User: The target is a bacterial phosphatidylethanolamine-binding protein. What site does this 91-residue minibinder face?

Target sequence: MNIVSPAFENEGSIPSRYTCDGENISPELNWSDFPDGTKSFALIADDPDAPMGTWVHWVIYDIPSNLNSLSEGVPSDEILEFGAVHGINDFKDTGYGGPCPPKGIHRYFFKLYALDDMLNLKPGLTKKALLHEIKRHVLAQAQIYGKYSRI

Starting binder: MSEREEIRRFRRYVKWLVAFFRKALENGIEISEEIIEEFARKEAKESMTGGVDPGDAMLALEILDHIAKHGVTEEQIRRLEELKRRLDKLQ

Structure prediction before any mutation:
């Protein structure tokens, strides 16, 4: 399974458009080569380099398996028109919160999980609660990361 | 950026500060004075426009200065939360 973004290369720089210094919107993500029997996807974006511990930027799940992308600027609604739902990030919001490192260069990981079932989970799950719900359903996972610093 | 967008950006920033310092306090993590000063420098830049109430901007800076000198405390987090609630009412 593979995940890419037209907005940045893996290990490359995240444009300021997708950060607290810009429009603070989610980047476009595209994925492919997921296992047969995939029924849904989950995605978690987080920063392991945050000074207070891993900072969760985005939790989205119940993405239907007929989708292989998320467009730029996914709305922050709890329930999305395409059937996916948002969890709660460490900013205490639903949806995507962009990179905002206080100091230095941080890595922002977009981790995709292919699941063997559509779980129809409630909105507002944390990363921890989501991982607990999906752990026995994971068929594959992939990631892309970008770097950002606030100079 | 419109004055309304500046207020929304500042409100988001204050909300982030609350979440940041609460996580640090809960995890028993000391945040270096240099990192607090970077937050203060960023906030000062955002408050240089005409959209944000100067009293609200100065209060945020005062709270950050106190945290930089004395560490994060429940009292200072509650002061940030009160500022956040005031900014929420301006929506």
């Amino acid at each position: 399974m593979n995940i890419v973004s037209p907005a940045f290369e893996n290990e490359g720089s995240i444009p300021s458009r997708y950060t607290c210094d810009g429009e603070n919107i989610s980047p476009e993500l595209n994925w492919s080569d997921f296992p047969d029997g995939t029924k849904s996807f989950a995605l978690i974006a987080d920063d392991p380099d945050a000074p207070m511990g891993t900072w969760v930027h985005w939790v989205i799940y119940d993405i239907p398996s007929n989708l292989n992308s998320l467009s730029e600027g996914v709305p922050s609604d709890e329930i999305l028109e395409f059937g996916a739902v948002h969890g709660i990030n460490d900013f205490k919001d639903t949806g995507y919160g962009g990179p905002c490192p206080p100091k230095g260069i941080h890595r922002y990981f977009f981790k995709l999980y292919a699941l063997d079932d559509m779980l129809n989970l409630k909105p507002g799950l944390t990363k921890k609660a989501l991982l607990h719900e999906i752990k026995r359903h994971v068929l594959a996972q992939a990631q892309i990361y970008g770097k950002y610093s606030r100079i | 950026m419109s004055e309304r967008e500046e207020i929304r950006r500042f409100r988001r920033y204050v909300k982030w500060l609350v979440a940041f310092f609460r996580k640090a306090l809960e995890n028993g993590i000391e945040i270096s004075e240099e990192i607090i000063e970077e937050f203060a420098r960023k906030e000062a830049k955002e408050s240089m426009t005409g959209g944000v109430d100067p009293g609200d901007a100065m209060l945020a800076l005062e709270i950050l200065d106190h945290i930089a000198k004395h560490g994060v405390t429940e009292e200072q987090i509650r002061r940030l939360e009160e500022l956040k609630r005031r900014l929420d009412k301006l929506q």

Model: The site is mostly loops, with Trp55 contributed by a strand. The target offers nonpolar surface at Pro51, Met52, Trp55, Phe91, Cys100 and Pro102, a largely polar loop from Thr19 to Asn24, and charges including Asp90, Asp93, Lys103 and Arg150. All structures here, and the binding outcomes drawn from them, are computed rather than measured.

User: The first trial changes binder Lys15 to Tyr and Lys42 to Glu. Lys15 lies against target Lys92 and pairs with Asp93, while Lys42 sits near the like charge of target Arg150. Is this an upgrade or a downgrade?

Model: A predicted downgrade, so the starting design remains the baseline, the best so far. The variant has no reliable pose. Losing the salt bridge may contribute, but the two substitutions cannot be separated.

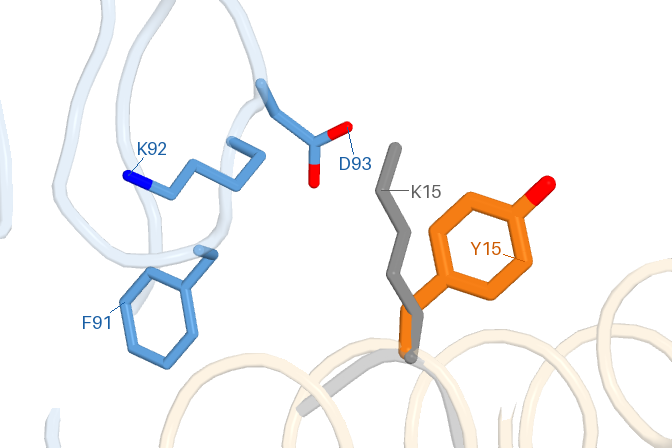
Binder Lys15 to Tyr is overlaid on the earlier pose, with the old side chain gray, the new one orange, and target Phe91, Lys92 and Asp93 blue. Here and below, any dashes link polar atoms that lie close in one sampled model; the text follows the consensus of the predictions, so the two can differ.

User: Take binder Ile29 to Gln, Glu34 to Asp and, again, Lys42 to Glu. Ile29 touches target Met52, and Glu34 forms a salt bridge with target Lys103. Does this strengthen or weaken the complex?

Model: It weakens the modelled complex, and the baseline stays. The binder's placement is uncertain, though a polar glutamine may suit methionine poorly, and aspartate has less reach than glutamate.

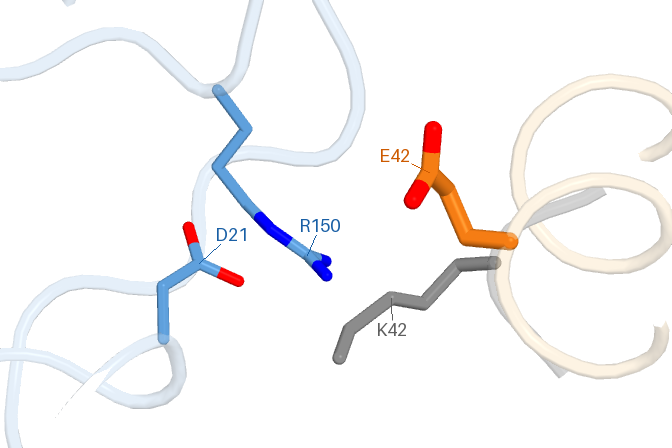
Binder Lys42 to Glu is overlaid on the earlier pose beside target Asp21 and Arg150.

User: Binder Trp16 rests on target Phe91 and Cys100. Does Trp16 to Tyr raise, lower or preserve binding?

Model: It raises predicted binding greatly and becomes the baseline. Tyr16 keeps those contacts, adds target Trp55 and hydrogen-bonds to the Cys100 backbone. The smaller ring probably fits better among the target's aromatic side chains.

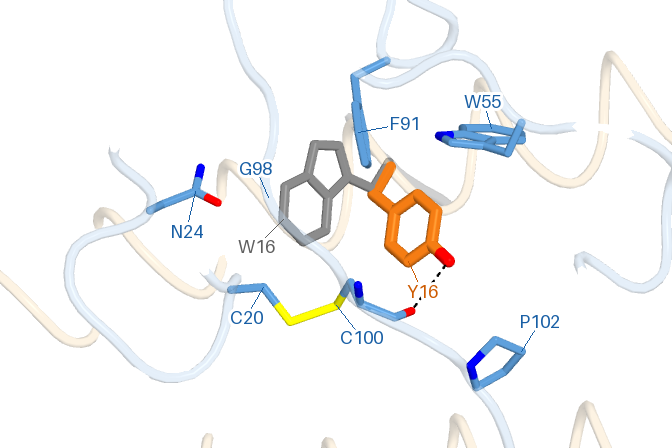
Binder Trp16 to Tyr is shown with target Trp55, Phe91, Cys100 and Pro102.

User: Binder Ala19 now touches target Trp55, and Lys42 lies against target Arg150. Is Ala19 to Ser with Lys42 to Gly a step up or down?

Model: A large step down in the prediction, so neither is kept. No dependable pose emerges. Serine may be too polar beside the tryptophan, and glycine may loosen the binder's second helix.

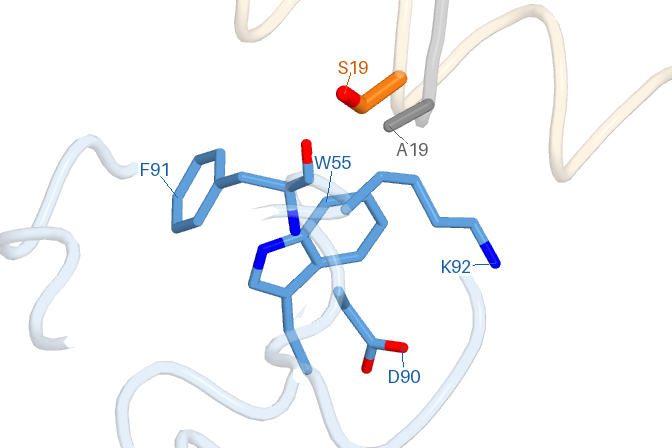
Binder Ala19 to Ser is shown with target Trp55, Asp90, Phe91 and Lys92.

User: Binder Ile31, in a loop, grazes target Pro51 and Met52. Ile35, on the second helix, meets target Pro51, Pro102 and Lys103. Do Ile31 to Met and Ile35 to Ser make the complex stronger or weaker?

Model: Much weaker, as computed, and both are dropped. The binder cannot be placed with confidence. Serine plausibly removes nonpolar cover from the prolines, although the methionine could also matter.

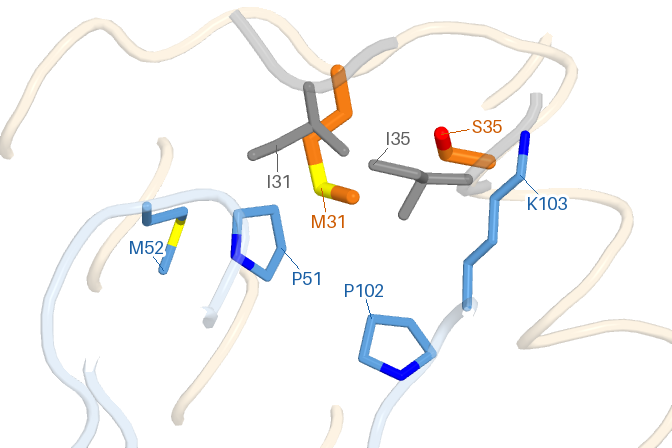
Binder Ile35 to Ser and Ile31 to Met appear with target Pro51, Met52, Pro102 and Lys103.

User: Next come binder Ile7 to Thr, Ala19 to Gly and Lys23 to Arg. Ile7 has no steady partner, and Ala19 meets target Trp55. Lys23 lies along target Met52 and Trp55, hydrogen-bonds to the Thr54 backbone and pairs with Asp90. Does binding rise, fall or hold?

Model: Predicted binding falls sharply, leaving the baseline unchanged. There is no trustworthy pose to interpret, but glycine could both give up the tryptophan contact and destabilize the first helix.

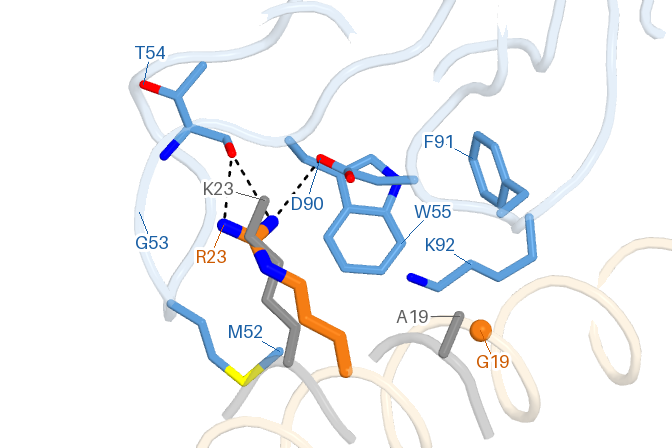
Binder Lys23 to Arg and Ala19 to Gly appear with target Met52, Thr54, Trp55 and Asp90.

User: Binder Arg12 only brushes target Cys20, Gly22 and Asn24, while Lys15 pairs with target Asp93. Is Arg12 to Asn with Lys15 to Arg an upgrade or a downgrade?

Model: A predicted upgrade, and both enter the baseline. Asn12 hydrogen-bonds to the backbone of target Cys20 and Gly22 and nestles against Cys20 and Asn24, while Arg15 keeps the salt bridge. Binder Arg8, Tyr13 and Tyr16 gain contacts with target Glu23, Arg150 and Pro102 respectively, though binder Tyr16, Lys23 and Asn27 lose their hydrogen bonds to the target backbone. A short amide seems well matched to this loop, but the credit belongs to the pair.

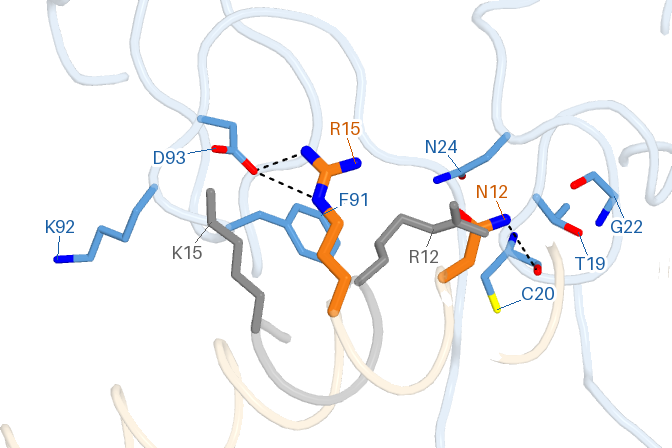
Binder Lys15 to Arg and Arg12 to Asn appear with target Cys20, Gly22, Asn24 and Asp93.

User: Binder Glu34 pairs with target Lys103. Does Glu34 to Trp strengthen or weaken the complex?

Model: It is predicted to weaken it, so Glu34 stays. Tryptophan lies against the lysine, and binder Tyr16 loses touch with target Pro102. The new packing apparently does not repay the lost charge pair.

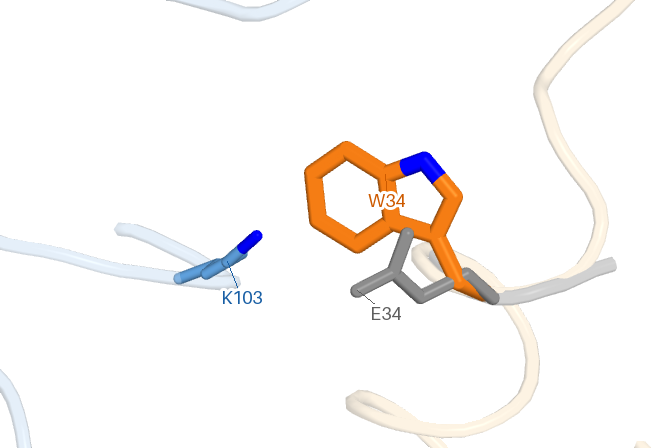
Binder Glu34 to Trp is shown with target Lys103.

User: Consider binder Arg9 to Ala, Ala19 to Thr and Phe20 to Tyr. Arg9 touches target Asp21, Ala19 meets target Trp55 and Phe91, and Phe20 covers target Pro51 and Met52. Is binding raised, lowered or preserved?

Model: Lowered greatly in the prediction, and none is carried forward. With no settled pose, the cause is unclear. Added bulk and hydroxyl groups at binder positions 19 and 20 may disturb a snug nonpolar patch.

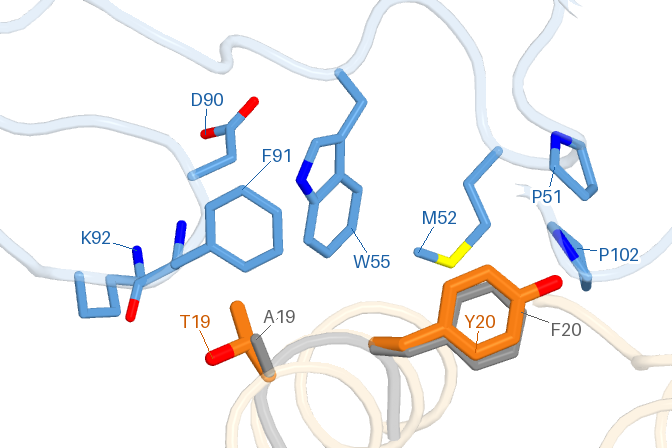
Binder Phe20 to Tyr and Ala19 to Thr appear with target Pro51, Met52, Trp55 and Phe91.

User: Binder Asn12 bonds to target Cys20 and Gly22, Arg15 pairs with target Asp93, and Phe20 covers target Pro51 and Met52. Are Asn12 to Asp, Arg15 to Ile and Phe20 to Tyr together an upgrade or a downgrade?

Model: A large computed downgrade, so the baseline holds. The bound arrangement is uncertain. Adding a negative charge and removing a positive one may be unfavorable near the target's acidic residues.

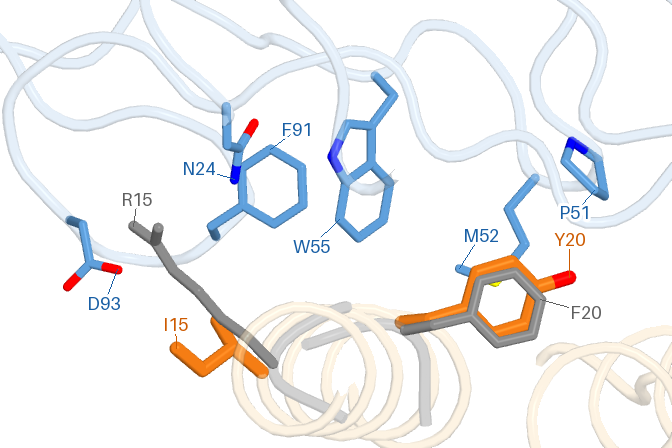
Binder Phe20 to Tyr and Arg15 to Ile appear with target Pro51, Met52, Phe91 and Asp93.

User: Binder Lys23 lies along target Met52 and Trp55 and pairs with Asp90. Does Lys23 to Arg alone strengthen or weaken the complex?

Model: Neither; predicted binding is about the same, and the baseline keeps lysine. Arginine retains those contacts and adds a hydrogen bond to the target's Thr54 backbone. Either long, positive side chain seems able to serve here.

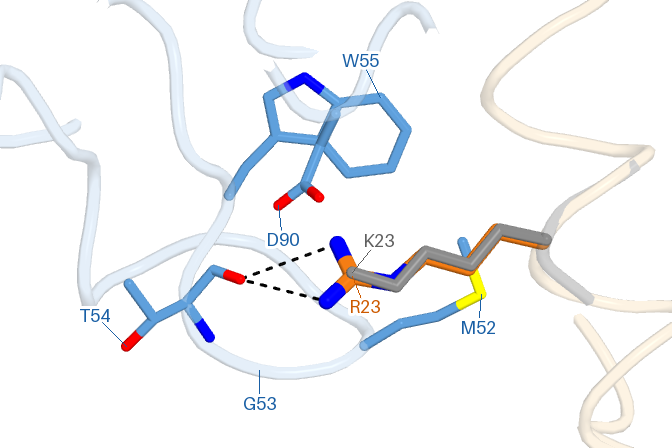
Binder Lys23 to Arg is shown with target Met52, Thr54, Trp55 and Asp90.

User: Binder Tyr16 sits among target Trp55, Phe91, Cys100 and Pro102, Ala24 touches target Met52, and Glu34 pairs with target Lys103. Do Tyr16 to Arg, Ala24 to Arg and Glu34 to Asn raise, lower or preserve binding?

Model: They lower predicted binding steeply and are discarded. No convincing pose results. Charges placed against nonpolar surface and the loss of a salt bridge could all contribute.

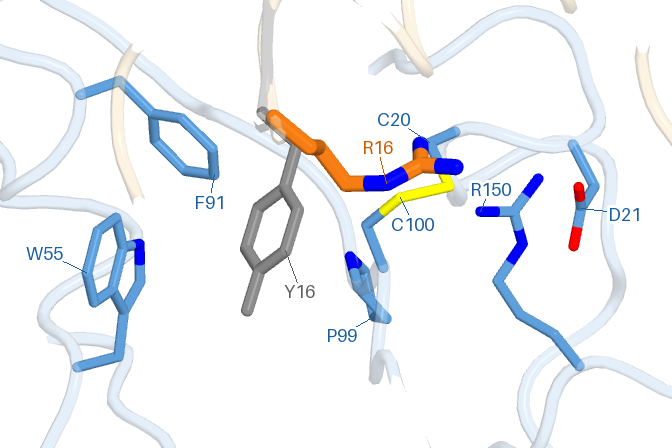
Binder Tyr16 to Arg is overlaid on the earlier pose among target Trp55, Phe91 and Cys100.

User: Binder Asn12 hydrogen-bonds to the backbone of target Cys20 and Gly22. Is Asn12 to Asp by itself a step up or down?

Model: A large predicted step down, so Asn12 stays. Aspartate loses those bonds and only grazes target Asn24, while binder Tyr13 and Tyr16 lose target Arg150 and Pro102 respectively. Aspartate is close to asparagine in size, but its charged side chain cannot donate hydrogen bonds, which likely matters here. Target Asp21 and Glu23 may also repel it.

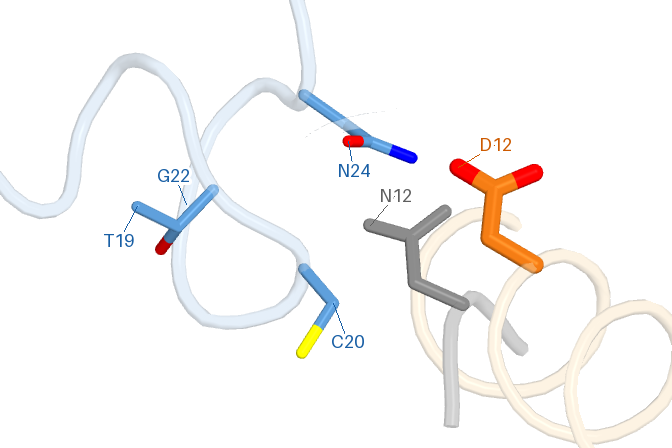
Binder Asn12 to Asp is shown with target Thr19, Cys20, Gly22 and Asn24.

User: Now combine binder Lys23 to Arg, Ile31 to Val and Ile35 to Phe. Lys23 meets target Met52, Trp55 and Asp90, Ile31 has no steady contact, and Ile35 just skims target Pro51. Is the complex stronger or weaker?

Model: Stronger, as modelled, and all three join the baseline. Arg23 keeps lysine's partners, packs against target Asp90 and bonds to the Thr54 backbone. Phe35 rests on target Pro102, while Val31 has no steady partner. Binder Glu43 now pairs with target Arg150, which no longer sits by binder Tyr13 or Lys42, and Tyr16 loses target Pro102. Since arginine alone is neutral, the larger ring's reach to proline is a plausible contributor, though it is not isolated.

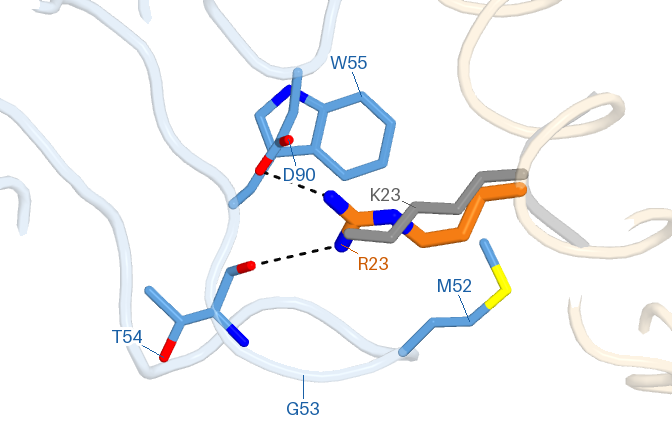
Binder Lys23 to Arg is shown with target Met52, Gly53, Thr54, Trp55 and Asp90.

User: Binder Asn12 bonds to target Cys20, Gly22 and Asn24, Arg23 has the contacts just described, and Phe39 touches target Pro102 and Arg150. With Asn12 to Thr, Arg23 to Lys and Phe39 to Tyr, does binding rise, fall or hold?

Model: It is expected to fall a long way, so the baseline stands. Thr12 touches only target Cys20, Lys23 keeps only target Met52 and Trp55, and Tyr39 only target Pro102. Binder Arg9 also stops packing against target Asp21. The lost hydrogen bonds and salt bridge probably account for much of the drop.

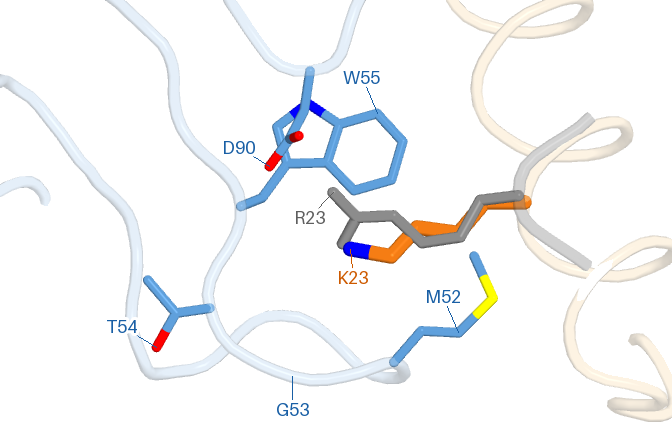
Binder Arg23 to Lys is shown with target Met52, Thr54, Trp55 and Asp90.

User: Binder Tyr16 touches target Trp55, Phe91 and Cys100, Arg23 meets target Met52, Thr54, Trp55 and Asp90, and Phe35 rests on target Pro102. Is reverting Tyr16 to Trp, Arg23 to Lys and Phe35 to Ile an upgrade or a downgrade?

Model: A large predicted downgrade, and none is kept. Trp16 bonds to the target's Cys100 backbone and touches Cys100 and Pro102, but misses Trp55 and Phe91. Lys23 retains most of arginine's contacts, and Ile35 shifts to target Pro51. This suggests that a backbone bond cannot replace the aromatic packing, though the three effects are mixed.

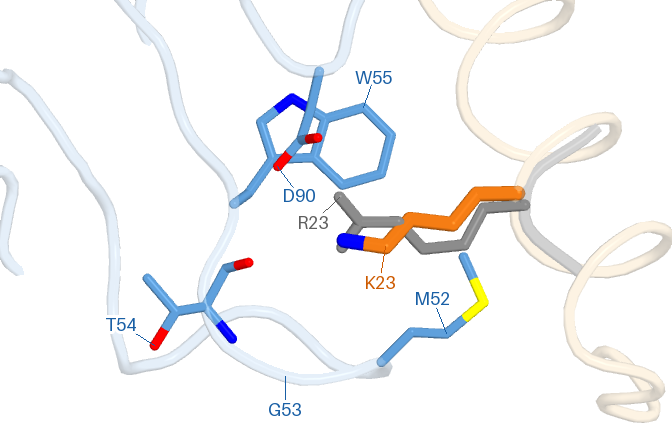
Binder Arg23 to Lys is shown with target Met52, Gly53, Thr54, Trp55 and Asp90.

User: With binder Tyr16 still against target Trp55, Phe91 and Cys100, does Tyr16 to Leu strengthen or weaken the complex?

Model: It weakens the computed complex, so tyrosine stays. Leucine touches only target Cys100, and binder Arg9 loses its packing against target Asp21. Leucine seems too short to reach the target's rings, so being nonpolar is probably not enough.

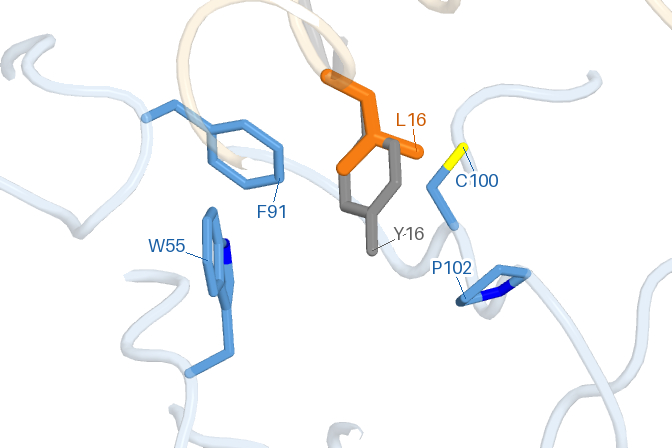
Binder Tyr16 to Leu is shown with target Trp55, Phe91, Cys100 and Pro102.

User: Which design is best overall?

Model: The current baseline, which is predicted to bind far better than the start and has a confidently modelled interface. It carries Arg12 to Asn, Lys15 to Arg, Trp16 to Tyr, Lys23 to Arg, Ile31 to Val and Ile35 to Phe.

Final binder: MSEREEIRRFRNYVRYLVAFFRRALENGIEVSEEFIEEFARKEAKESMTGGVDPGDAMLALEILDHIAKHGVTEEQIRRLEELKRRLDKLQ

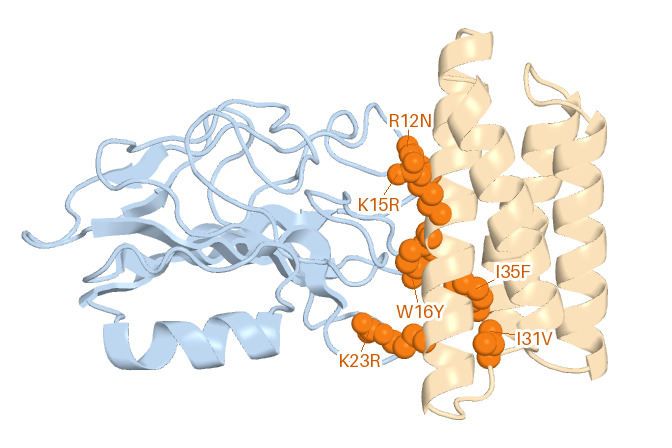
The whole final complex shows the target in pale blue and the binder in pale orange, with side chains that differ from the start as orange spheres.

User: What does this target want from a binder?

Model: The predictions most clearly favor two residues on the binder's first helix: Asn12, a neutral amide bonding to the target backbone at Cys20 and Gly22, and Tyr16, a ring spanning target Trp55, Phe91 and Cys100. Binder position 23 suits a long, positive side chain that crosses target Met52 and Trp55 to reach Asp90. On the second helix, Glu34 is favored opposite target Lys103.

With less certainty, because they change only alongside other positions, the predictions favor a small Ala19 against target Trp55 and Phe91, nonpolar Phe20, Ala24 and Ile29 around target Met52, and Phe35 and Phe39 on target Pro102. Salt bridges from binder Arg9 to target Asp21 and binder Glu43 to target Arg150 add to the modelled interface.

The substitutions to avoid are aspartate at binder position 12, leucine or tryptophan at 16, and tryptophan at 34. More tentatively, the predictions disfavor glycine in the helices and polar or charged groups against the target's nonpolar patch.